# Mutating a minibinder against an Xre/MbcA/ParS-like antitoxin

The target was the antitoxin Xre/MbcA/ParS-like toxin-binding domain-containing protein from Burkholderiaceae.

Target sequence, possibly a single domain: MAKAHDSGKTPLSAQDEVPAEVMEALVALVQRMVAESGDPIGFDARQWLNRWLRGPVPALGGRLPVEFLHTPDGVVQITRILAGMQTGAYQ

Starting binder sequence: MSVEELIELIEDLLIELEKLLDKYAGYSDRIQELDTKYPRILIKYGRVKKRYRKGLLPEGETLEKLEEVYKELQEIYEEIKEIEEEAR

In silico complex, binder last:
């Protein structure tokens, strides 16, 4: 049963919508990665994801991450890109 | 400059960068690339601060690593400013 918790903002099209459960999982992932290292002033994981998911990414052939979030395989792919932000400094 | 003073400079810059990245969200591939790098730098920054505050990182080494963070953030800031000028 859907609740009326809409913030009054909607995406321009249905393809730009992120399923609520997927969005919350991604926010939790990004929040954990950044918060475990300390909470930098001014960073909001949800705000960052809202903008990042809608910009072209070279690893996706220039497509938008939001386009991938409507299939389980696409969610796994985006999740791996985000998780890689932690391990990118292992060199 | 002290560790605390450098942290203050970094955090002032972070506030400005959040505004700029949000303002230019989706503007170009270049903005997106910078925004992809941004949380990686924040993770590095938090890691350095945490180790310093726990007494696990000497002050001199902390300053060196924080200067690297500050330089990386300044480079993002400068690139966004160049993109702004090109868009006029």
């Amino acid at each position: 049963m859907a609740k009326a918790h809409d913030s009054g903002k909607t995406p321009l099209s249905a393809q730009d919508e992120v399923p609520a459960e997927v969005m919350e999982a991604l926010v939790a992932l990004v929040q954990r990665m950044v918060a475990e290292s300390g909470d930098p002033i001014g960073f909001d994981a949800r705000q960052w994801l809202n903008r990042w998911l809608r910009g072209p990414v070279p690893a996706l052939g220039g497509r938008l991450p939001v386009e991938f979030l409507h299939t389980p395989d696409g969610v796994v792919q985006i999740t791996r890109i985000l998780a890689g932000m932690q391990t990118g400094a292992y060199q | 400059m002290s560790v605390e003073e450098l942290i203050e400079l970094i955090e002032d810059l972070l506030i400005e960068l959040e505004k700029l990245l949000d303002k230019y969200a989706g503007y170009s591939d270049r903005i997106q690339e910078l925004d992809t790098k941004y949380p990686r730098i924040l993770i590095k920054y938090g890691r350095v601060k945490k180790r310093y505050r726990k007494g696990l990182l000497p002050e001199g080494e902390t300053l060196e690593k924080l200067e690297e963070v500050y330089k990386e953030l300044q480079e993002i800031y400068e690139e966004i400013k160049e993109i702004e000028e090109e868009a006029r």

Every binding outcome here was computed from the interface of a predicted structure, and neither structures nor outcomes were measured.

## Round 1: E18D, D35L, T36S

With E18D, D35L and T36S, predicted affinity was far lower than for the starting design. The binder's Glu18 and Asp35 had both formed salt bridges with target Arg51, and neither replacement did. Leucine also lacked the aspartate's side-chain hydrogen bond to target Trp48, whereas binder Ser36 preserved the bond to target Trp52. The lost polar pairings were the likeliest cost.

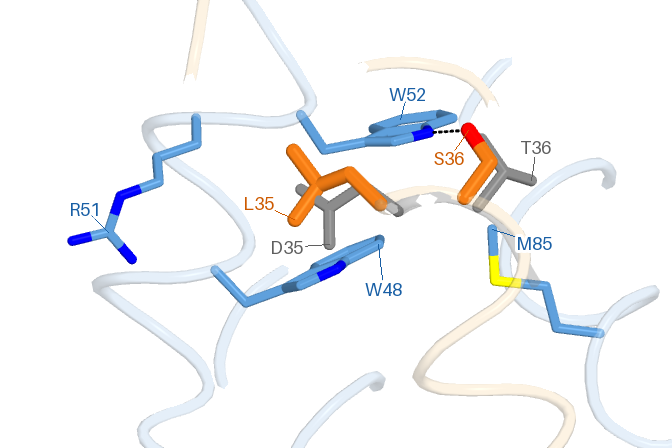
D35L and T36S beside target Trp48, Arg51 and Trp52, with old side chains gray, new ones orange and target residues blue. Here and below, any dashes link polar atoms that lie close in one sampled model; some don't hold up in repeat predictions, and the text doesn't count them.

## Round 2: L21A, D29E, P39L

L21A, D29E and P39L were expected to help, and were carried forward. Binder Pro39 had rested against target Trp48 and Met85; leucine reached Val30, Val34 and Phe43 as well. Leucine suits such a hydrophobic patch and fits a helix better than proline. Credit could not be assigned to it alone, since binder Ala21 also settled against target Arg51, and binder Glu29 against target Pro56 and Pro58.

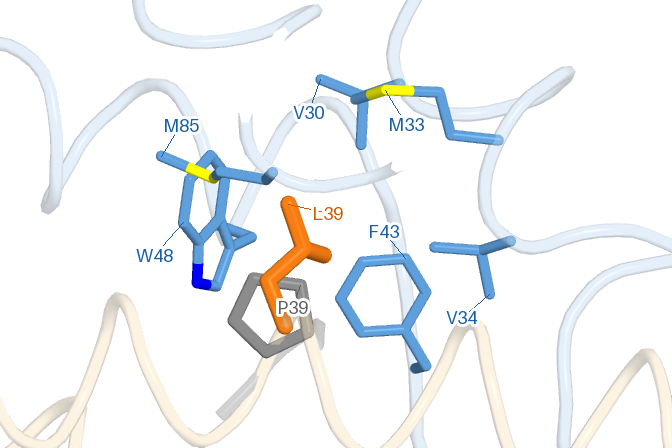
P39L among target Val30, Val34, Phe43, Trp48 and Met85.

## Round 3: S28G, Q32N, L42F

The design with S28G, Q32N and L42F was predicted to bind worse than the best design so far. Binder Asn32 still hydrogen-bonded to the target backbone but covered less of the loop at Pro56 and Val57. Binder Phe42 found no partners beyond those of leucine, while binder Asp35 fitted less closely against target Trp48 and Arg51. Glycine may also have loosened the binder's loop.

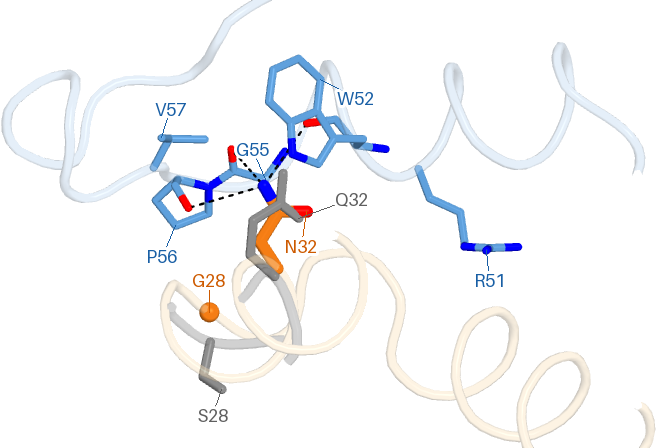
Q32N and S28G near target Trp52, Gly55, Pro56 and Val57.

## Round 4: R40M, I43M, K44R, K50H

R40M, I43M, K44R and K50H left predicted affinity about the same and were not kept. Binder Met43 retained the isoleucine's partners and added target Ser37, and binder Met40 lay against target Met85 as arginine had. Binder position 50 traded target Glu36 for Gly38. Binder Leu39, however, lost target Val30, Val34 and Met85, so gains and losses may have cancelled.

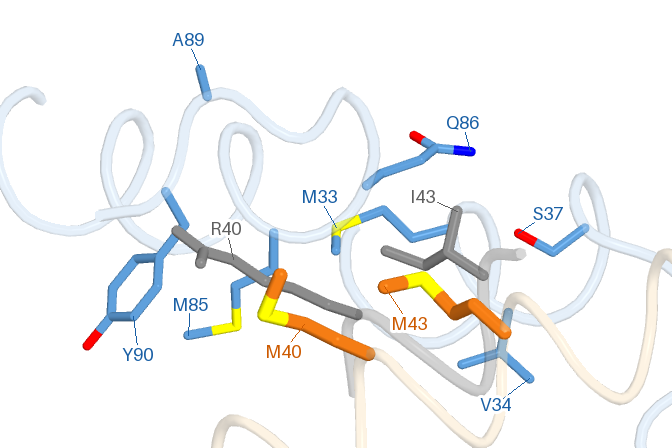
I43M and R40M with target Met33, Val34, Ser37, Met85 and Gln86.

## Round 5: A25S, G26E, V48E

A25S, G26E and V48E were expected to hurt. Binder Ala25 had leaned on target Arg51, but serine made no lasting contact, and the new Glu26 only grazed that arginine. Binder position 48 stayed off the interface. The pose shifted and binder Glu18 lost its salt bridge to target Arg51, suggesting that the binder's loop helped to position its helices.

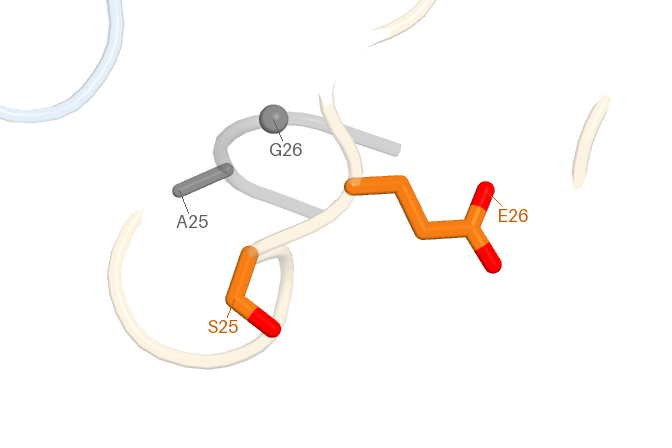
G26E and A25S, with the old binder laid onto the new pose.

## Round 6: E18N, Q32N, I43M, K44R

Predicted affinity was higher with E18N, Q32N, I43M and K44R, making this the best design so far. Binder Asn18 replaced a salt bridge to target Arg51 with a hydrogen bond, and binder Asn32 kept the bonds to the backbone of target Trp52 and Gly55. Binder Met43 added target Ser37, while binder Leu14 and Leu42 closed in on target Ile41.

Q32N, I43M and K44R had each appeared in earlier sets that brought no gain. The benefit therefore probably depended on E18N or on the combination.

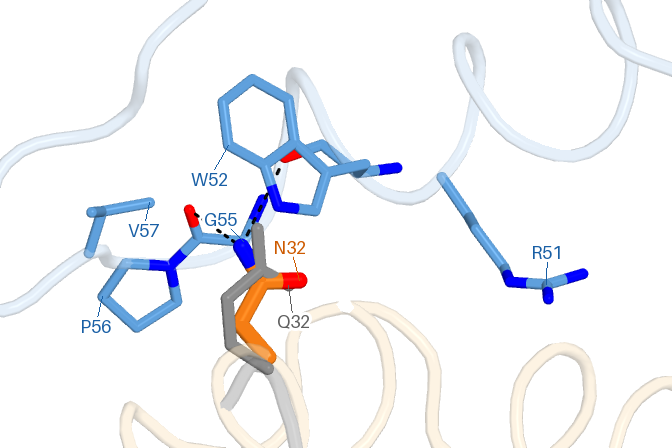
Q32N beside target Trp52, Gly55 and Pro56.

## Round 7: G26A, N32D, Y45W

After G26A, N32D and Y45W, the binder was predicted to bind much worse. Its Asp32 lost the hydrogen bond to the backbone of target Trp52, plausibly because aspartate, unlike asparagine or glutamine, cannot donate to a carbonyl. Tryptophan at binder position 45 gave up the tyrosine's seat on target Pro40. The pose also moved, separating binder Leu14 from target Ile41.

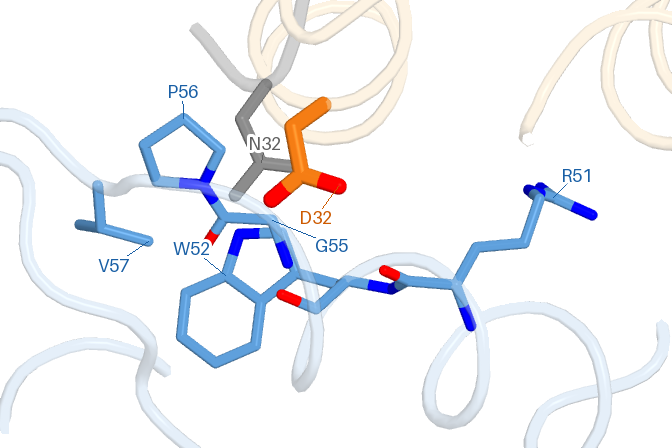
N32D beside target Trp52, Gly55 and Pro56.

## Round 8: E11I, S28D, R44Y

E11I, S28D and R44Y lowered predicted affinity. Binder Glu11 had lain along target Ile41, but isoleucine, although hydrophobic, scarcely reached it. Binder Leu14 and Leu42 lost the same residue, and neither the new aspartate nor the tyrosine engaged the target. Poorer cover of target Ile41 may explain the decline.

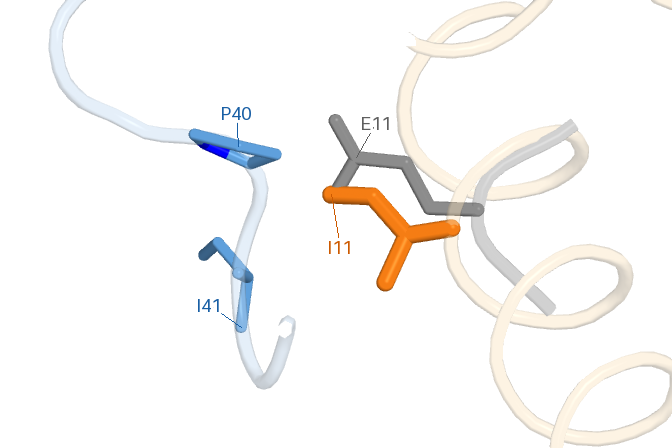
E11I near target Pro40 and Ile41.

## Round 9: N18E, D22E, L39F, M43Y

Together, N18E, D22E, L39F and M43Y were expected to hurt badly. The local contacts did not explain this: both glutamates formed salt bridges with target Arg51, binder Phe39 touched more of the hydrophobic patch, and binder Tyr43 hydrogen-bonded to target Gln86. Contacts with target Ile41 and Pro58 were lost elsewhere, so the bulky rings may have disturbed the overall fit.

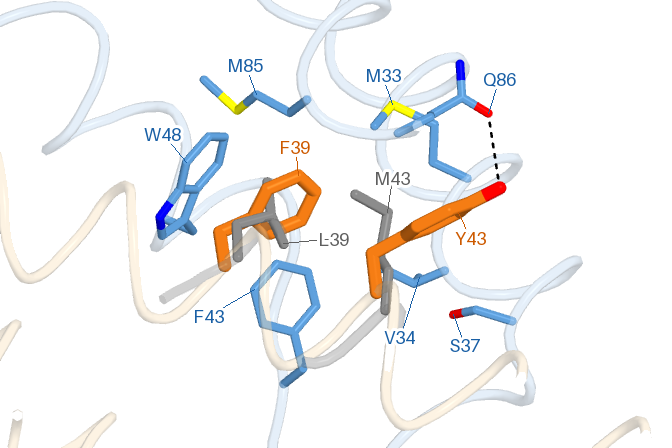
L39F and M43Y with target Met33, Phe43, Trp48, Met85 and Gln86.

## Round 10: E33Q, M43L, G46N

Predicted affinity was essentially unchanged by E33Q, M43L and G46N, which were not carried forward. Where glycine had hardly met the target, binder Asn46 hydrogen-bonded to target Ser37 and the backbone of Asp39. Binder Leu43 lost target Ser37 and Met85, and binder Gln33 drew back from target Pro58. These changes may have balanced out.

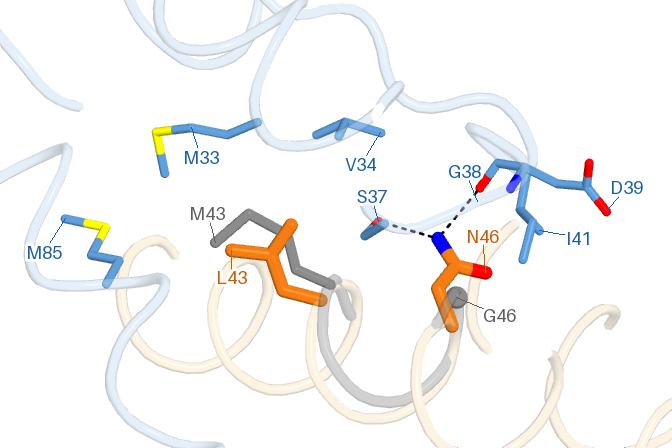
M43L and G46N near target Met33, Val34, Ser37, Gly38 and Asp39.

## Round 11: G26K, E29S, L39A, R44H

G26K, E29S, L39A and R44H gave a design predicted to bind far worse. Binder Ala39 still met target Trp48 but no longer Phe43, and binder Ser29 fell short of target Pro58 and Gly62. Binder Asp35 also lost its side-chain bond to target Trp48. The shorter side chains probably surrendered more than binder His44 gained by touching target Tyr90.

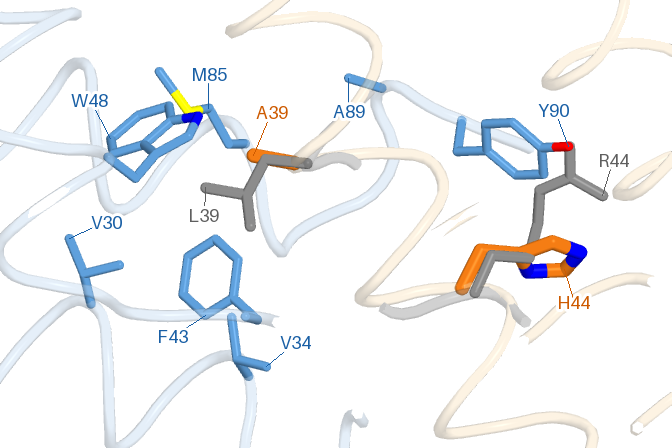
L39A and R44H with target Phe43, Trp48, Met85 and Tyr90.

## Round 12: L9A, N18E, N32Q

With L9A, N18E and N32Q, predicted affinity was lower. Binder Glu18 regained its salt bridge to target Arg51, and binder Gln32 again spread over target Pro56 and Val57. Yet binder Leu14 and Leu42 left target Ile41, and binder Tyr45 left target Pro40. The asparagines may have allowed better seating, although L9A, away from the interface, could have weakened the binder's own fold.

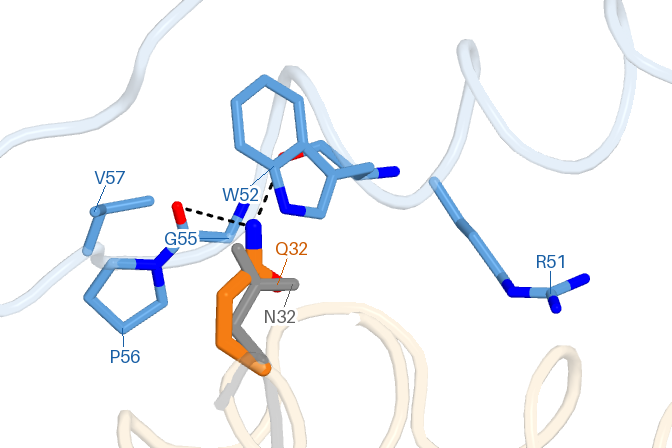
N32Q beside target Trp52, Gly55, Pro56 and Val57.

## Round 13: D22W, G26W, E33I

The mutations D22W, G26W and E33I were expected to hurt. Binder Trp22 kept a hydrogen bond to target Gln47 but could not replace the aspartate's salt bridge to Arg51. Binder Asn18 and Ala21 lost that arginine too, which probably added to the cost. Binder Trp26 found no stable partner, and binder Ile33 merely brushed target Pro58.

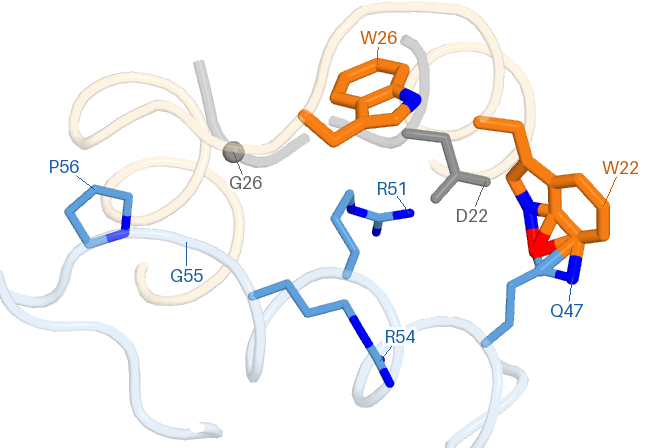
D22W and G26W near target Gln47, Arg51 and Arg54.

## Round 14: S28Y, M43V, R47L

Predicted affinity was much lower after S28Y, M43V and R47L. Binder Met43 had spanned target Met33, Val34, Ser37, Met85 and Gln86, whereas the short, branched valine met only Ala89. Binder Leu47 kept its backbone bond to target Ser37 but lay against Tyr90. Losing the methionine's reach plausibly outweighed a new contact between binder Tyr28 and target Pro56.

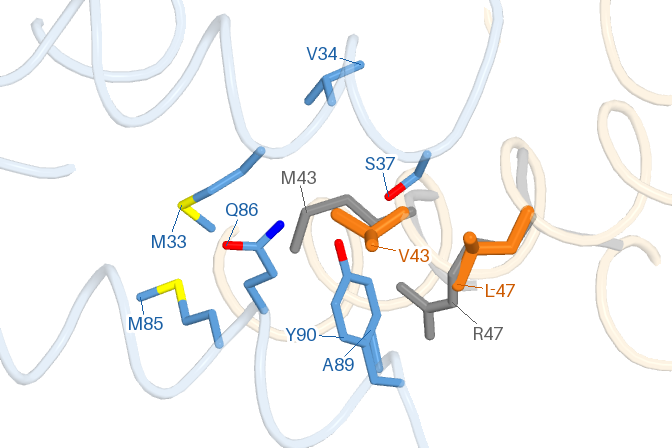
M43V and R47L with target Met33, Ser37, Met85, Ala89 and Tyr90.

## Round 15: L14N, R40L, G46D

The binder carrying L14N, R40L and G46D was predicted to bind worse. Its Asp46 gained hydrogen bonds to target Ser37 and the backbone of Glu36, but sat close to that glutamate's negative charge. Repulsion was a plausible cause, since neutral asparagine had been tolerated there in round 10. Binder Asn14 also swapped hydrophobic contact with target Ile41 for a bond to its backbone, while binder Leu40 stayed on target Met85.

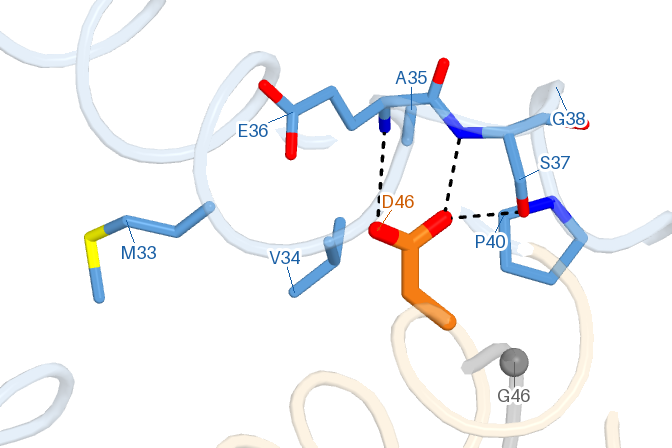
G46D near target Val34, Ala35, Glu36 and Ser37.

## Round 16: G26N, M43F, R47V

G26N, M43F and R47V were expected to hurt greatly. Binder Phe43 kept all of the methionine's partners, so its contacts offered no explanation. As in round 14, the side chain replacing binder Arg47 left target Ser37 for the Tyr90 region, and binder Asp35 lost its side-chain bond to target Trp48. This hinted at a role for the arginine, but both rounds also changed binder position 43.

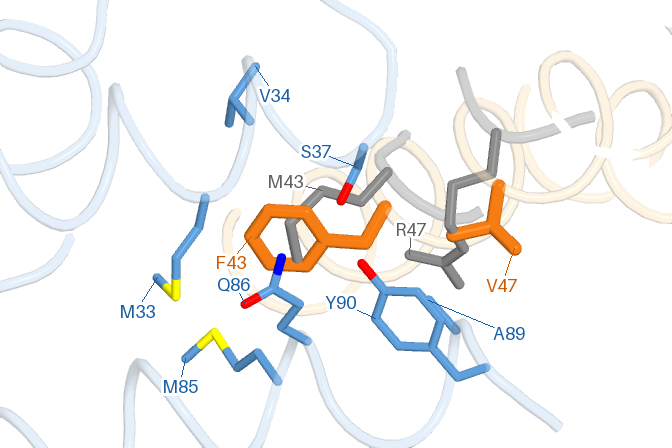
M43F and R47V with target Met33, Ser37, Met85, Ala89 and Tyr90.

## The final design and what the predictions favored

The round 6 design was the best overall, combining L21A, D29E and P39L with E18N, Q32N, I43M and K44R. Its predicted affinity was far higher than that of the starting design, and its interface was modelled with confidence.

Final sequence: MSVEELIELIEDLLIELNKLADKYAGYSERINELDTKYLRILMRYGRVKKRYRKGLLPEGETLEKLEEVYKELQEIYEEIKEIEEEAR

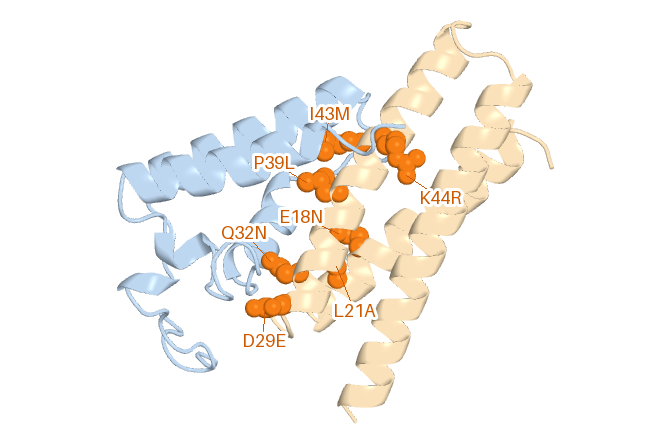
The final complex, with the target pale blue, the binder pale orange and side chains that differ from the start as orange spheres.

Mutations always came in groups, so the preferences at individual positions are inferences. The predictions favored medium-sized, nonaromatic hydrophobic side chains at the center: binder Leu39 against target Phe43 and Trp48, and binder Met43 reaching from target Met33 to Met85. Beside them, binder Leu14, Leu42 and Tyr45 covered the target's Pro40 and Ile41.

Around target Gln47, Trp48 and Arg51, the predictions favored aspartates at binder positions 22 and 35, with a neutral Asn18 and a small Ala21. The target's Trp52 and following loop suited a hydroxyl at binder position 36, an amide at 32 and the reach of glutamate at 29 and 33.

The predictions also favored keeping binder Gly26 and Arg47, since every set that replaced either fared worse. They argued against aromatic rings or undersized side chains at binder positions 39 and 43, against removing the aspartates paired with target Arg51, and against placing a negative charge beside target Glu36.